The target is TrmO, a bacterial tRNA methyltransferase, and the chain used here may be a single domain of it.

Target sequence: MKVCYETIGEMHCEVKDPAIAPRFYTASTVKGVIEIYEPFLEGLDSLEEYEQIVVLFHFHLSEGYVLKQKSPTGRTKGVFSLCSPMRPNAIGMSVLKLVKVEPPFLHVEHVDLVDGTPILDIKPFKPPEGC

The site is made largely of loops, with a few short stretches of strand. It includes the target's Asp17 to Ala27, Phe59 to Glu63, Gln69 to Arg75 and Leu82 to Met86, along with Met93 and Asp112. The binder is a helical miniprotein of 84 residues.

Starting sequence: GKEVQKKAQKFVDEFYDEVRPVAQALENGEISLKEAYEKMVAIVDKSGEKFREIVKNNPEELKQIIQEYWAIAENAKWFLRAHQ

Computed backbone of the complex, before any changes:
Amino acid sequence: MKVCYETIGEMHCEVKDPAIAPRFYTASTVKGVIEIYEPFLEGLDSLEEYEQIVVLFHFHLSEGYVLKQKSPTGRTKGVFSLCSPMRPNAIGMSVLKLVKVEPPFLHVEHVDLVDGTPILDIKPFKPPEGC
Amino acid sequence: GKEVQKKAQKFVDEFYDEVRPVAQALENGEISLKEAYEKMVAIVDKSGEKFREIVKNNPEELKQIIQEYWAIAENAKWFLRAHQ
Repeated sequence: MKVCYETIGEMHCEVKDPAIAPRFYTASTVKGVIEIYEPFLEGLDSLEEYEQIVVLFHFHLSEGYVLKQKSPTGRTKGVFSLCSPMRPNAIGMSVLKLVKVEPPFLHVEHVDLVDGTPILDIKPFKPPEGC
Repeated sequence: GKEVQKKAQKFVDEFYDEVRPVAQALENGEISLKEAYEKMVAIVDKSGEKFREIVKNNPEELKQIIQEYWAIAENAKWFLRAHQ
């Protein structure tokens, strides 16, 4: 069964080249703006209440997949125990700092994805210590 | 050509050789999560600038090697988050 999604928006940031490895979330100084497309703008209601959001995106510059890959420790693991972009559905996940909601724009920090990345979904995030 | 591919692959192999001991040390309890984060950030941030210079003129030719580099970095990031 094939499942098809529509993108709800797009990342705008200074990171233009996938060869530039995204910095770690906690060390990233990259700021960005997520543009949300007009049909979905009402979904932003109350999002400003959260300091962090989970952003689900498509690794649009990744092609193909490998089901078993070397892990950071050197052990071979299945791709679902890893976060490699080379996975059957190239869905990425980032936890970003939400600075401001200014529709159609979300101002975010700690961006670890490239400019032009298609956004699939957004969820609120509250870290356990900040609840 | 073959020369730039060998250079890029060597860089990625050396990058992974820097990542792997840090990941192993964390998994074995030999360093703290904070220490692993500091080491991994230094490795990844240092490598990104150099790797970009190696691949910038041949992105299509080097696509698979670029994806390998990207996978190592992404896996390292989430490996650390899994140890929180």

All structures and binding effects here are computed, and only experiments could confirm them. Each round makes several replacements together in the working design, the best binder so far, and is judged against it.

In round 1, the Y16T, R20M, M40V and I66V variant is predicted to bind less avidly than the working design. The binder's Tyr16, in helix 1, lies against the target's Lys70 and Pro72 and hydrogen-bonds to the backbone of Ser71 and Gly74, whereas threonine holds no lasting contact. Shortening binder Met40 to valine also gives up target Phe24. Met20 and Val66 keep their predecessors' partners, so lost reach at 16 and 40 is the likelier cost. The variant is dropped.

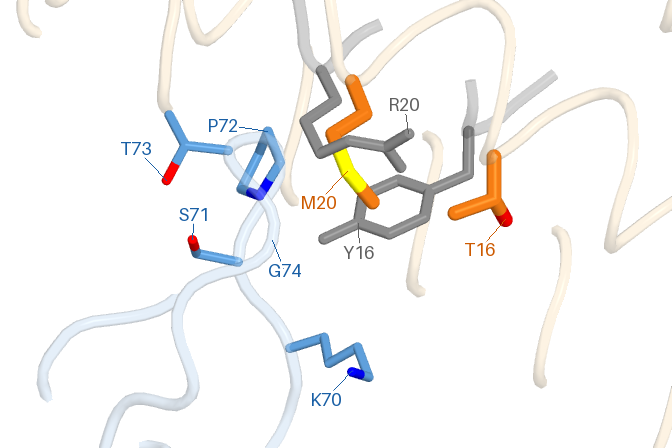
R20M and Y16T beside the target's Lys70 to Gly74, with old side chains gray, new ones orange and target residues blue. Dashes in these pictures mark polar contacts in a single prediction; only those that persist from model to model count as bonds in the text.

Round 2 brings V19W, V41F, R52W and E74V, a set predicted to be roughly neutral for affinity. Binder Val74 keeps the glutamate's contact with target Pro85 and adds Tyr25 and Cys83, while Trp52 spreads from target Ile20 to Asp17 and Ala19. Binder Trp19 reaches target Pro72, but Tyr16 loses it, and the binder's helix 2 lets go of target Phe24 as Phe41 turns to Thr26. Gains and losses may cancel, and the working design stands.

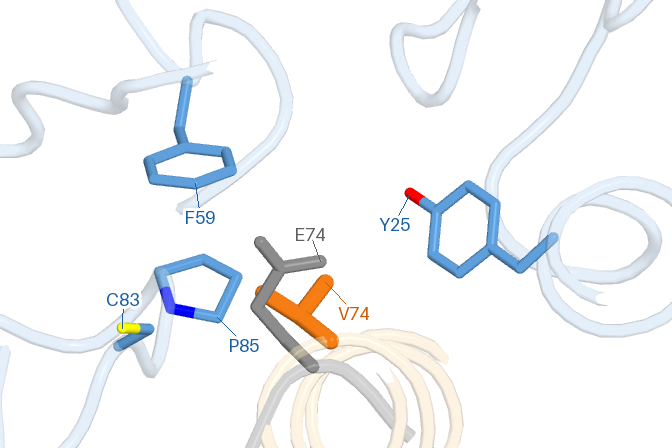
E74V among the target's Tyr25, Phe59, Cys83 and Pro85.

With V19F, V41L, K63H and A76F in round 3, the modelled interaction is essentially unaffected. Binder His63 trades the lysine's salt bridge with target Glu63 for a hydrogen bond to the Leu61 backbone. Binder Phe76 meets target Pro72 while Tyr16 slips off it, and neither Phe19 nor Leu41 finds a stable partner. The added bulk seems only to redistribute contacts, and none of it is kept.

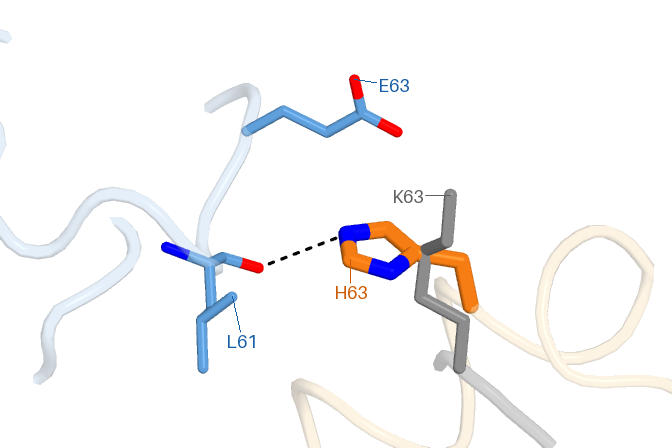
K63H next to the target's Leu61 and Glu63.

If the binder takes V41L, Q67N, N75M and R81Q, as in round 4, the complex is expected to form less readily. Binder Asn75, in helix 4, hydrogen-bonds to the backbone of the target's Cys83 and Ser84. Methionine fills the same spot but has no amide to make those bonds. Binder Asn67 loses the glutamine's bond to the target Glu63 backbone, and Gln81 leaves target Tyr25. The missing backbone bonds are a plausible cause, and the set is discarded.

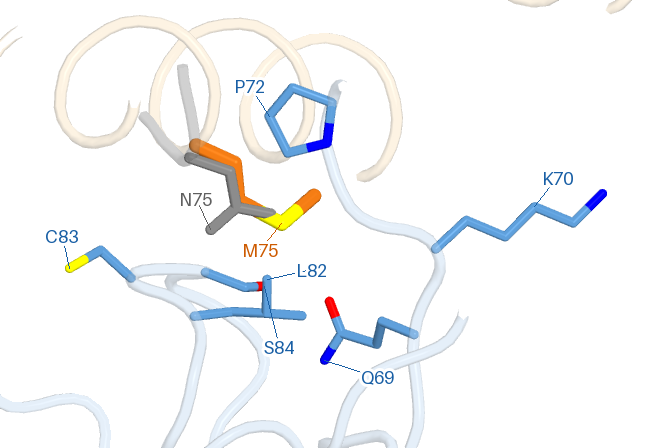
N75M near the target's Pro72, Leu82, Cys83 and Ser84.

Round 5 tries V19I, A23G and E74K, and predicted engagement with the target fades. Binder Ala23 rests on the target's Pro72 and Thr73, which glycine only grazes, and glycine also tends to destabilize a helix. Binder Lys74 touches target Phe59 and Pro85 but puts its charge near Arg23. Either could outweigh the new contact between binder Ile19 and target Pro72. The working design is unchanged.

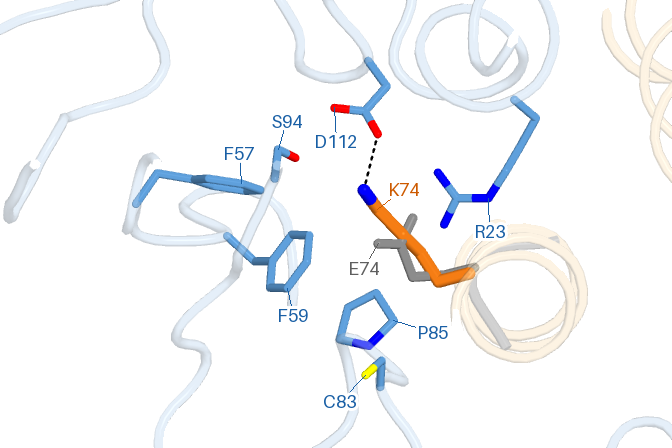
E74K with the target's Arg23, Phe59, Pro85 and Asp112.

In round 6, Y16W, E27L and A71L make computed binding much weaker. The model cannot place this variant reliably, so only the old contacts offer clues. Tryptophan lacks the hydroxyl of binder Tyr16, leucine cannot reproduce the salt bridge from binder Glu27 to target Arg75, and Leu71 adds bulk beside the target's Ser84 to Met86. Which matters most is unknown, and all are dropped.

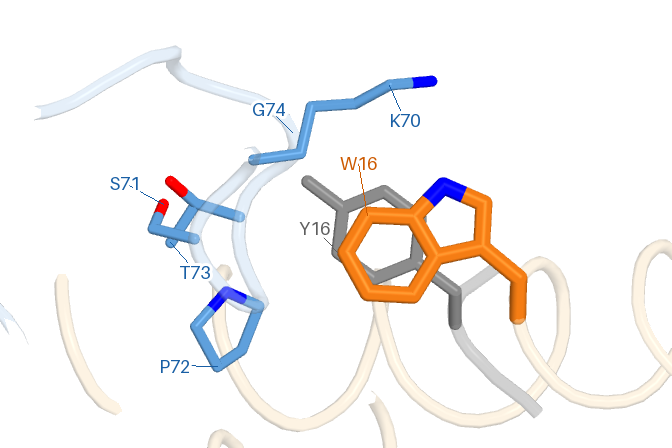
Y16W beside the target's Lys70 to Gly74.

The round 7 variant, with Y37D, V41F, K63Y and N75L, is expected to bind far less avidly. Binder Leu75 is about the size of asparagine and still touches target Pro72, Leu82 and Ser84, but the backbone hydrogen bonds vanish, suggesting that shape alone is insufficient. Binder Tyr63 forfeits the salt bridge to target Glu63. Binder Asp37 picks up target Phe24, but Met40 and Val44 lose it, and Phe41 moves to target Arg23. Nothing carries forward.

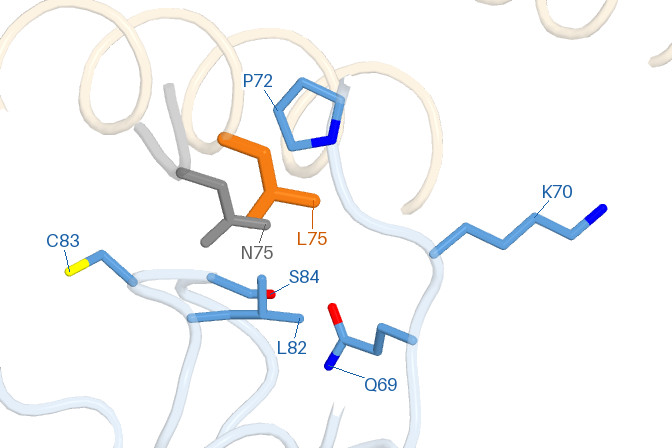
N75L facing the target's Pro72 and Leu82 to Ser84.

Round 8 combines Y16Q, Q67Y, K77N and F79W, which are predicted to reduce affinity sharply. No trustworthy arrangement of the complex emerges. The set alters the binder's Tyr16 and Phe79, both seated on target Pro72, removes the amide of binder Gln67, and takes away the charge that pairs binder Lys77 with target Asp112. Disturbing so many anchors may be too much, and the variant is set aside.

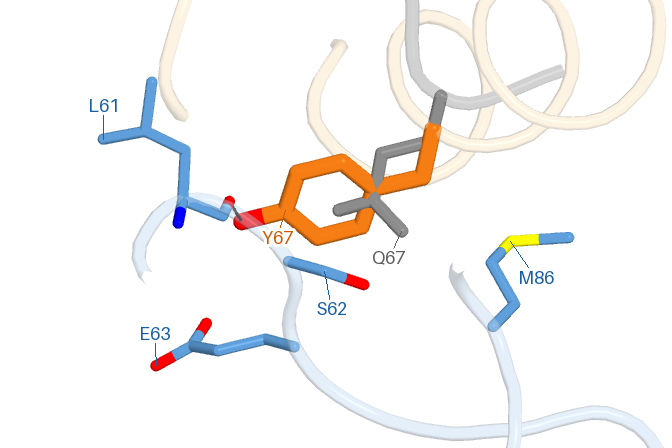
Q67Y near the target's Leu61, Ser62, Glu63 and Met86.

With Q24R, Y37E, R52H and A73Y in round 9, the modelled interaction benefits. Binder Ala73 only brushes target Phe24, whereas tyrosine lies against Ala21, Pro22 and Phe24 and hydrogen-bonds to the Arg23 backbone, apparently filling unused space. Binder Glu37 gains a hydrogen bond to target Tyr25, His52 gains one to target Asp17, and Arg24 preserves the bond to the target Thr73 backbone. Any of the new contacts could contribute, and this becomes the working design.

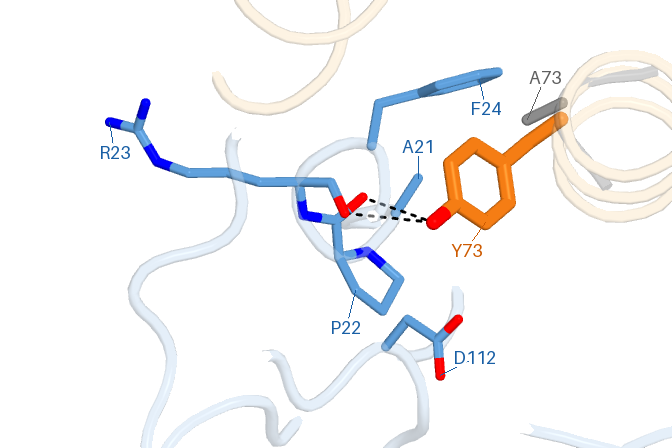
A73Y along the target's Ala21 to Phe24, with Asp112 also shown.

Given D45E, K63R, W70E and E74R in round 10, the complex is expected to form more readily. Binder Arg74 forms a salt bridge with target Asp112 and hydrogen-bonds to its backbone, so the lysine result in round 5 cannot mean that positive charge is excluded here. Binder Glu70 sits on target Phe59 and Pro85, whereas the tryptophan lay toward Pro18 and Pro22. Binder Arg63 keeps the pairing with target Glu63, though Glu45 loses the aspartate's pairing with target Arg23. The grip on Asp112 is a plausible source of the gain, and the whole set is adopted.

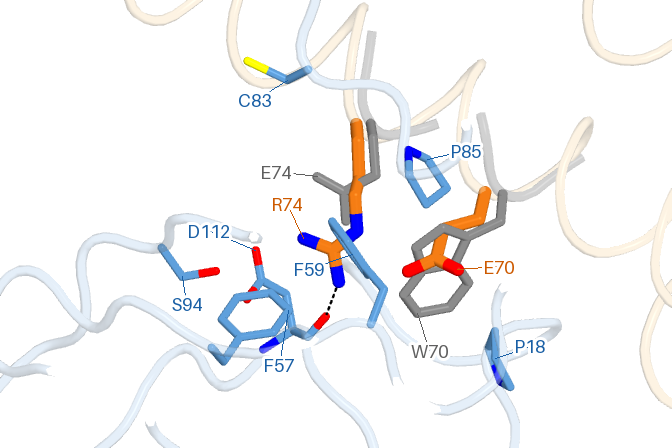
W70E and E74R with the target's Pro18, Phe59, Pro85 and Asp112.

Round 11 introduces Y73Q, K77R and L80N, and computed engagement fades. Binder Tyr73, which now bonds to the target Pro18 backbone and covers Pro22 and Phe24, gives way to a glutamine that touches only Ala21. Binder Arg77 retains the salt bridge to target Asp112 but leaves Phe24, and Asn80 makes no lasting contact. Losing nonpolar cover on this loop probably accounts for the decline, and the working design stays.

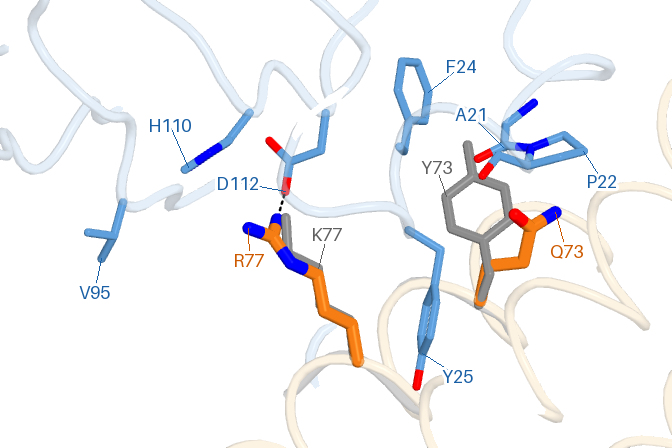
K77R and Y73Q near the target's Ala21, Pro22, Phe24, Tyr25 and Asp112.

In round 12, E49L, F51L, E70L and K77V make predicted binding much weaker. Binder Val77 touches target Phe24 and Tyr25 but cannot pair with Asp112. Binder Leu70 shifts from target Phe59 and Pro85 to Pro18 and Pro22, Leu49 finds no partner, and Leu51 keeps target Ala19. Nonpolar side chains appear to be poor substitutes for this group of charged ones, and the variant is dropped.

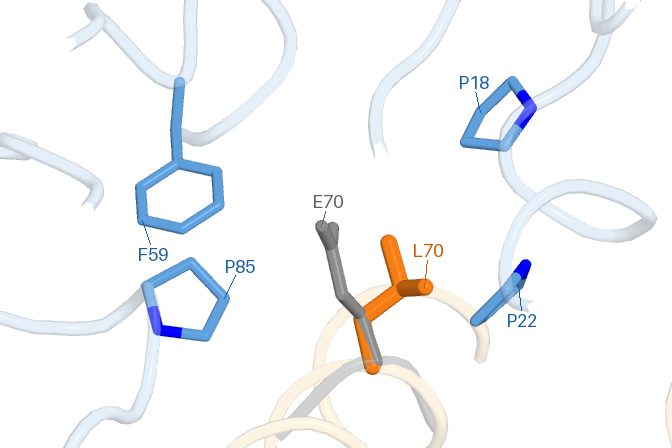
E70L among the target's Pro18, Pro22, Phe59 and Pro85.

The R24S, Q67L and N75Y variant of round 13 is predicted to bind far less avidly. Its placement is too uncertain for contacts to be read. Each replaced binder residue hydrogen-bonds to target backbone in the working design: Arg24 at Thr73, Gln67 at Glu63, and Asn75 at Cys83 and Ser84. Serine may be too short, leucine has no polar group, and tyrosine may not fit. None is retained.

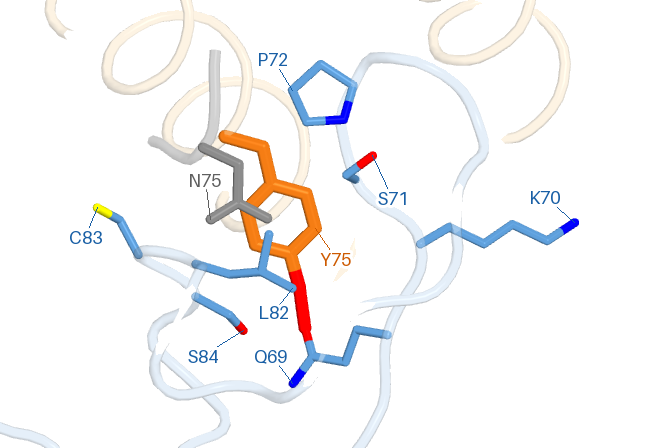
N75Y beside the target's Pro72, Leu82, Cys83 and Ser84.

Round 14 makes R24Q, F51L and Y73W, a set predicted to enhance affinity. Binder Trp73 keeps the bond to the target Pro18 backbone and the contact with Pro22, while exchanging Phe24 for Ala21 and Asp112. Binder Val44 also gains target Ala21. The restored Gln24 and the new Leu51 keep the same target partners as before, which points to the broader indole ring without isolating it. This is the new working design.

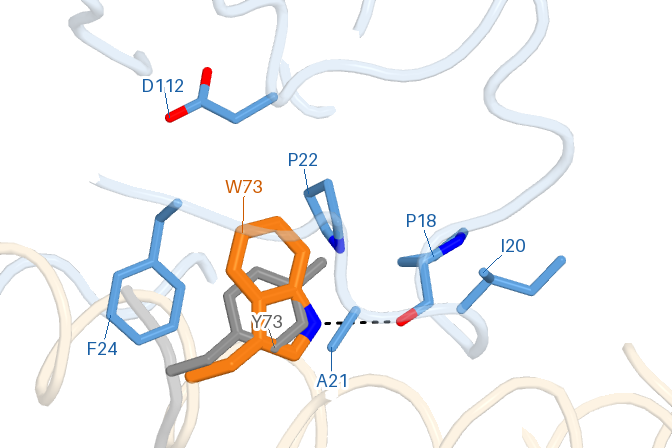
Y73W with the target's Pro18, Ala21, Pro22, Phe24 and Asp112.

With Q24F, R63I, E70Q and N75Q in round 15, the modelled interaction suffers badly. The binder shifts on the target. Its Gln75 keeps an amide but loses the bonds to the target's Cys83 and Ser84 backbone, perhaps because it is one carbon too long. Binder Phe24 gives up the bond to target Thr73, Ile63 loses the salt bridge to target Glu63, and Gln70 moves from target Pro18, Phe59 and Pro85 to Tyr25. The set is discarded.

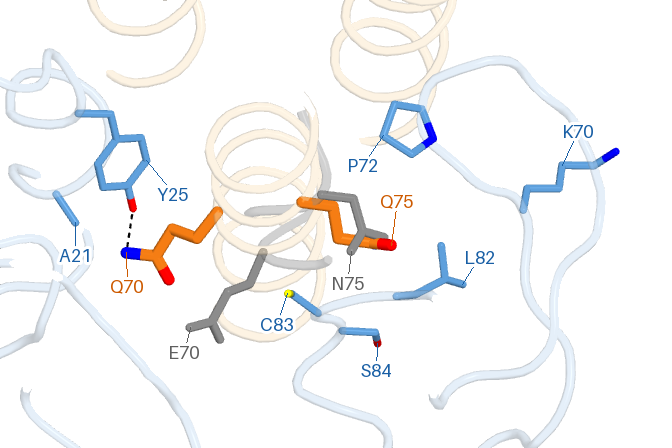
N75Q and E70Q with the target's Tyr25, Pro72, Cys83 and Ser84.

If the binder takes R20A, I66V, E68K and E70D, as in round 16, the complex is expected to form far less readily. Binder Ala20 no longer reaches target Thr73 and Gly74. Binder Asp70 keeps the glutamate's charge but scarcely reaches target Phe59 and Pro85, suggesting that length matters there. Binder Val66 holds its contacts and Lys68 gains target Met86, evidently without compensating. The working design stands.

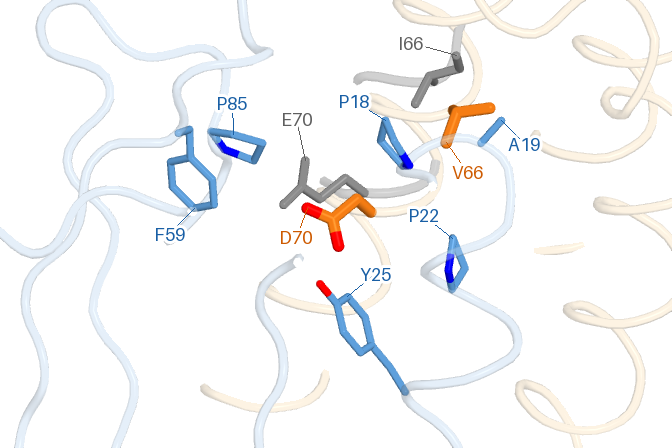
E70D and I66V near the target's Pro18, Ala19, Phe59 and Pro85.

Round 17 tries E49Q, I66V, R74V and N75Q, and predicted engagement fades steeply. Binder Val74 touches target Phe59 and Pro85 but surrenders the arginine's bonds to Asp112, and Gln75 again misses the target backbone. Binder Gln49 leaves target Ile20, while Val66 stays on Pro18 and Ala19. Valine at 74 was tolerated in round 2, but there it displaced no salt bridge and Asn75 was intact. This variant is also dropped.

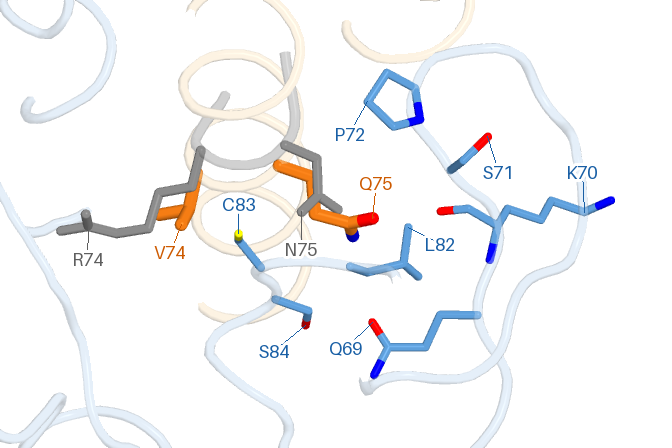
N75Q and R74V with the target's Pro72 and Leu82 to Ser84.

The best design overall comes from round 14 and carries Y37E, D45E, F51L, R52H, K63R, W70E, A73W and E74R relative to the start. It is predicted to bind far better than the starting design, with a confidently modelled interface.

Final sequence: GKEVQKKAQKFVDEFYDEVRPVAQALENGEISLKEAEEKMVAIVEKSGEKLHEIVKNNPEELRQIIQEYEAIWRNAKWFLRAHQ

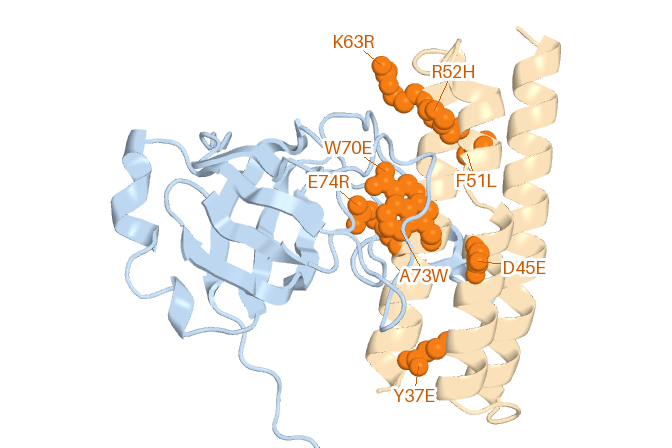
The final complex, with the target pale blue, the binder pale orange and side chains that differ from the start as orange spheres.

The predictions favor a binder that satisfies the exposed backbone of this target's loops, although no replacement was tested alone. Binder Asn75 is the clearest case, since every variant that changes it fares worse, whether the substitute is nonpolar, aromatic or a longer amide. Variants lacking binder Tyr16 or Gln67 also do worse, and position 24 accepts glutamine or arginine, both of which bond to target Thr73.

Around the target's Pro18 to Phe24, the models favor a large aromatic with a hydrogen-bond donor at binder position 73, supported by Met40, Val44 and Ile66, with Glu37 and His52 bonding to target Tyr25 and Asp17. They favor positive side chains at binder 74 and 77 for target Asp112 and at binder 63 for target Glu63, and a glutamate at 70 that reaches target Phe59 and Pro85. Binder Arg20, Ala23 and Phe79 cover the target's Pro72 to Gly74, and Trp78 rests on its Cys83 and Met93. What they disfavor is shortening side chains that only just reach the target, or trading backbone hydrogen bonds and the Asp112 salt bridges for nonpolar bulk.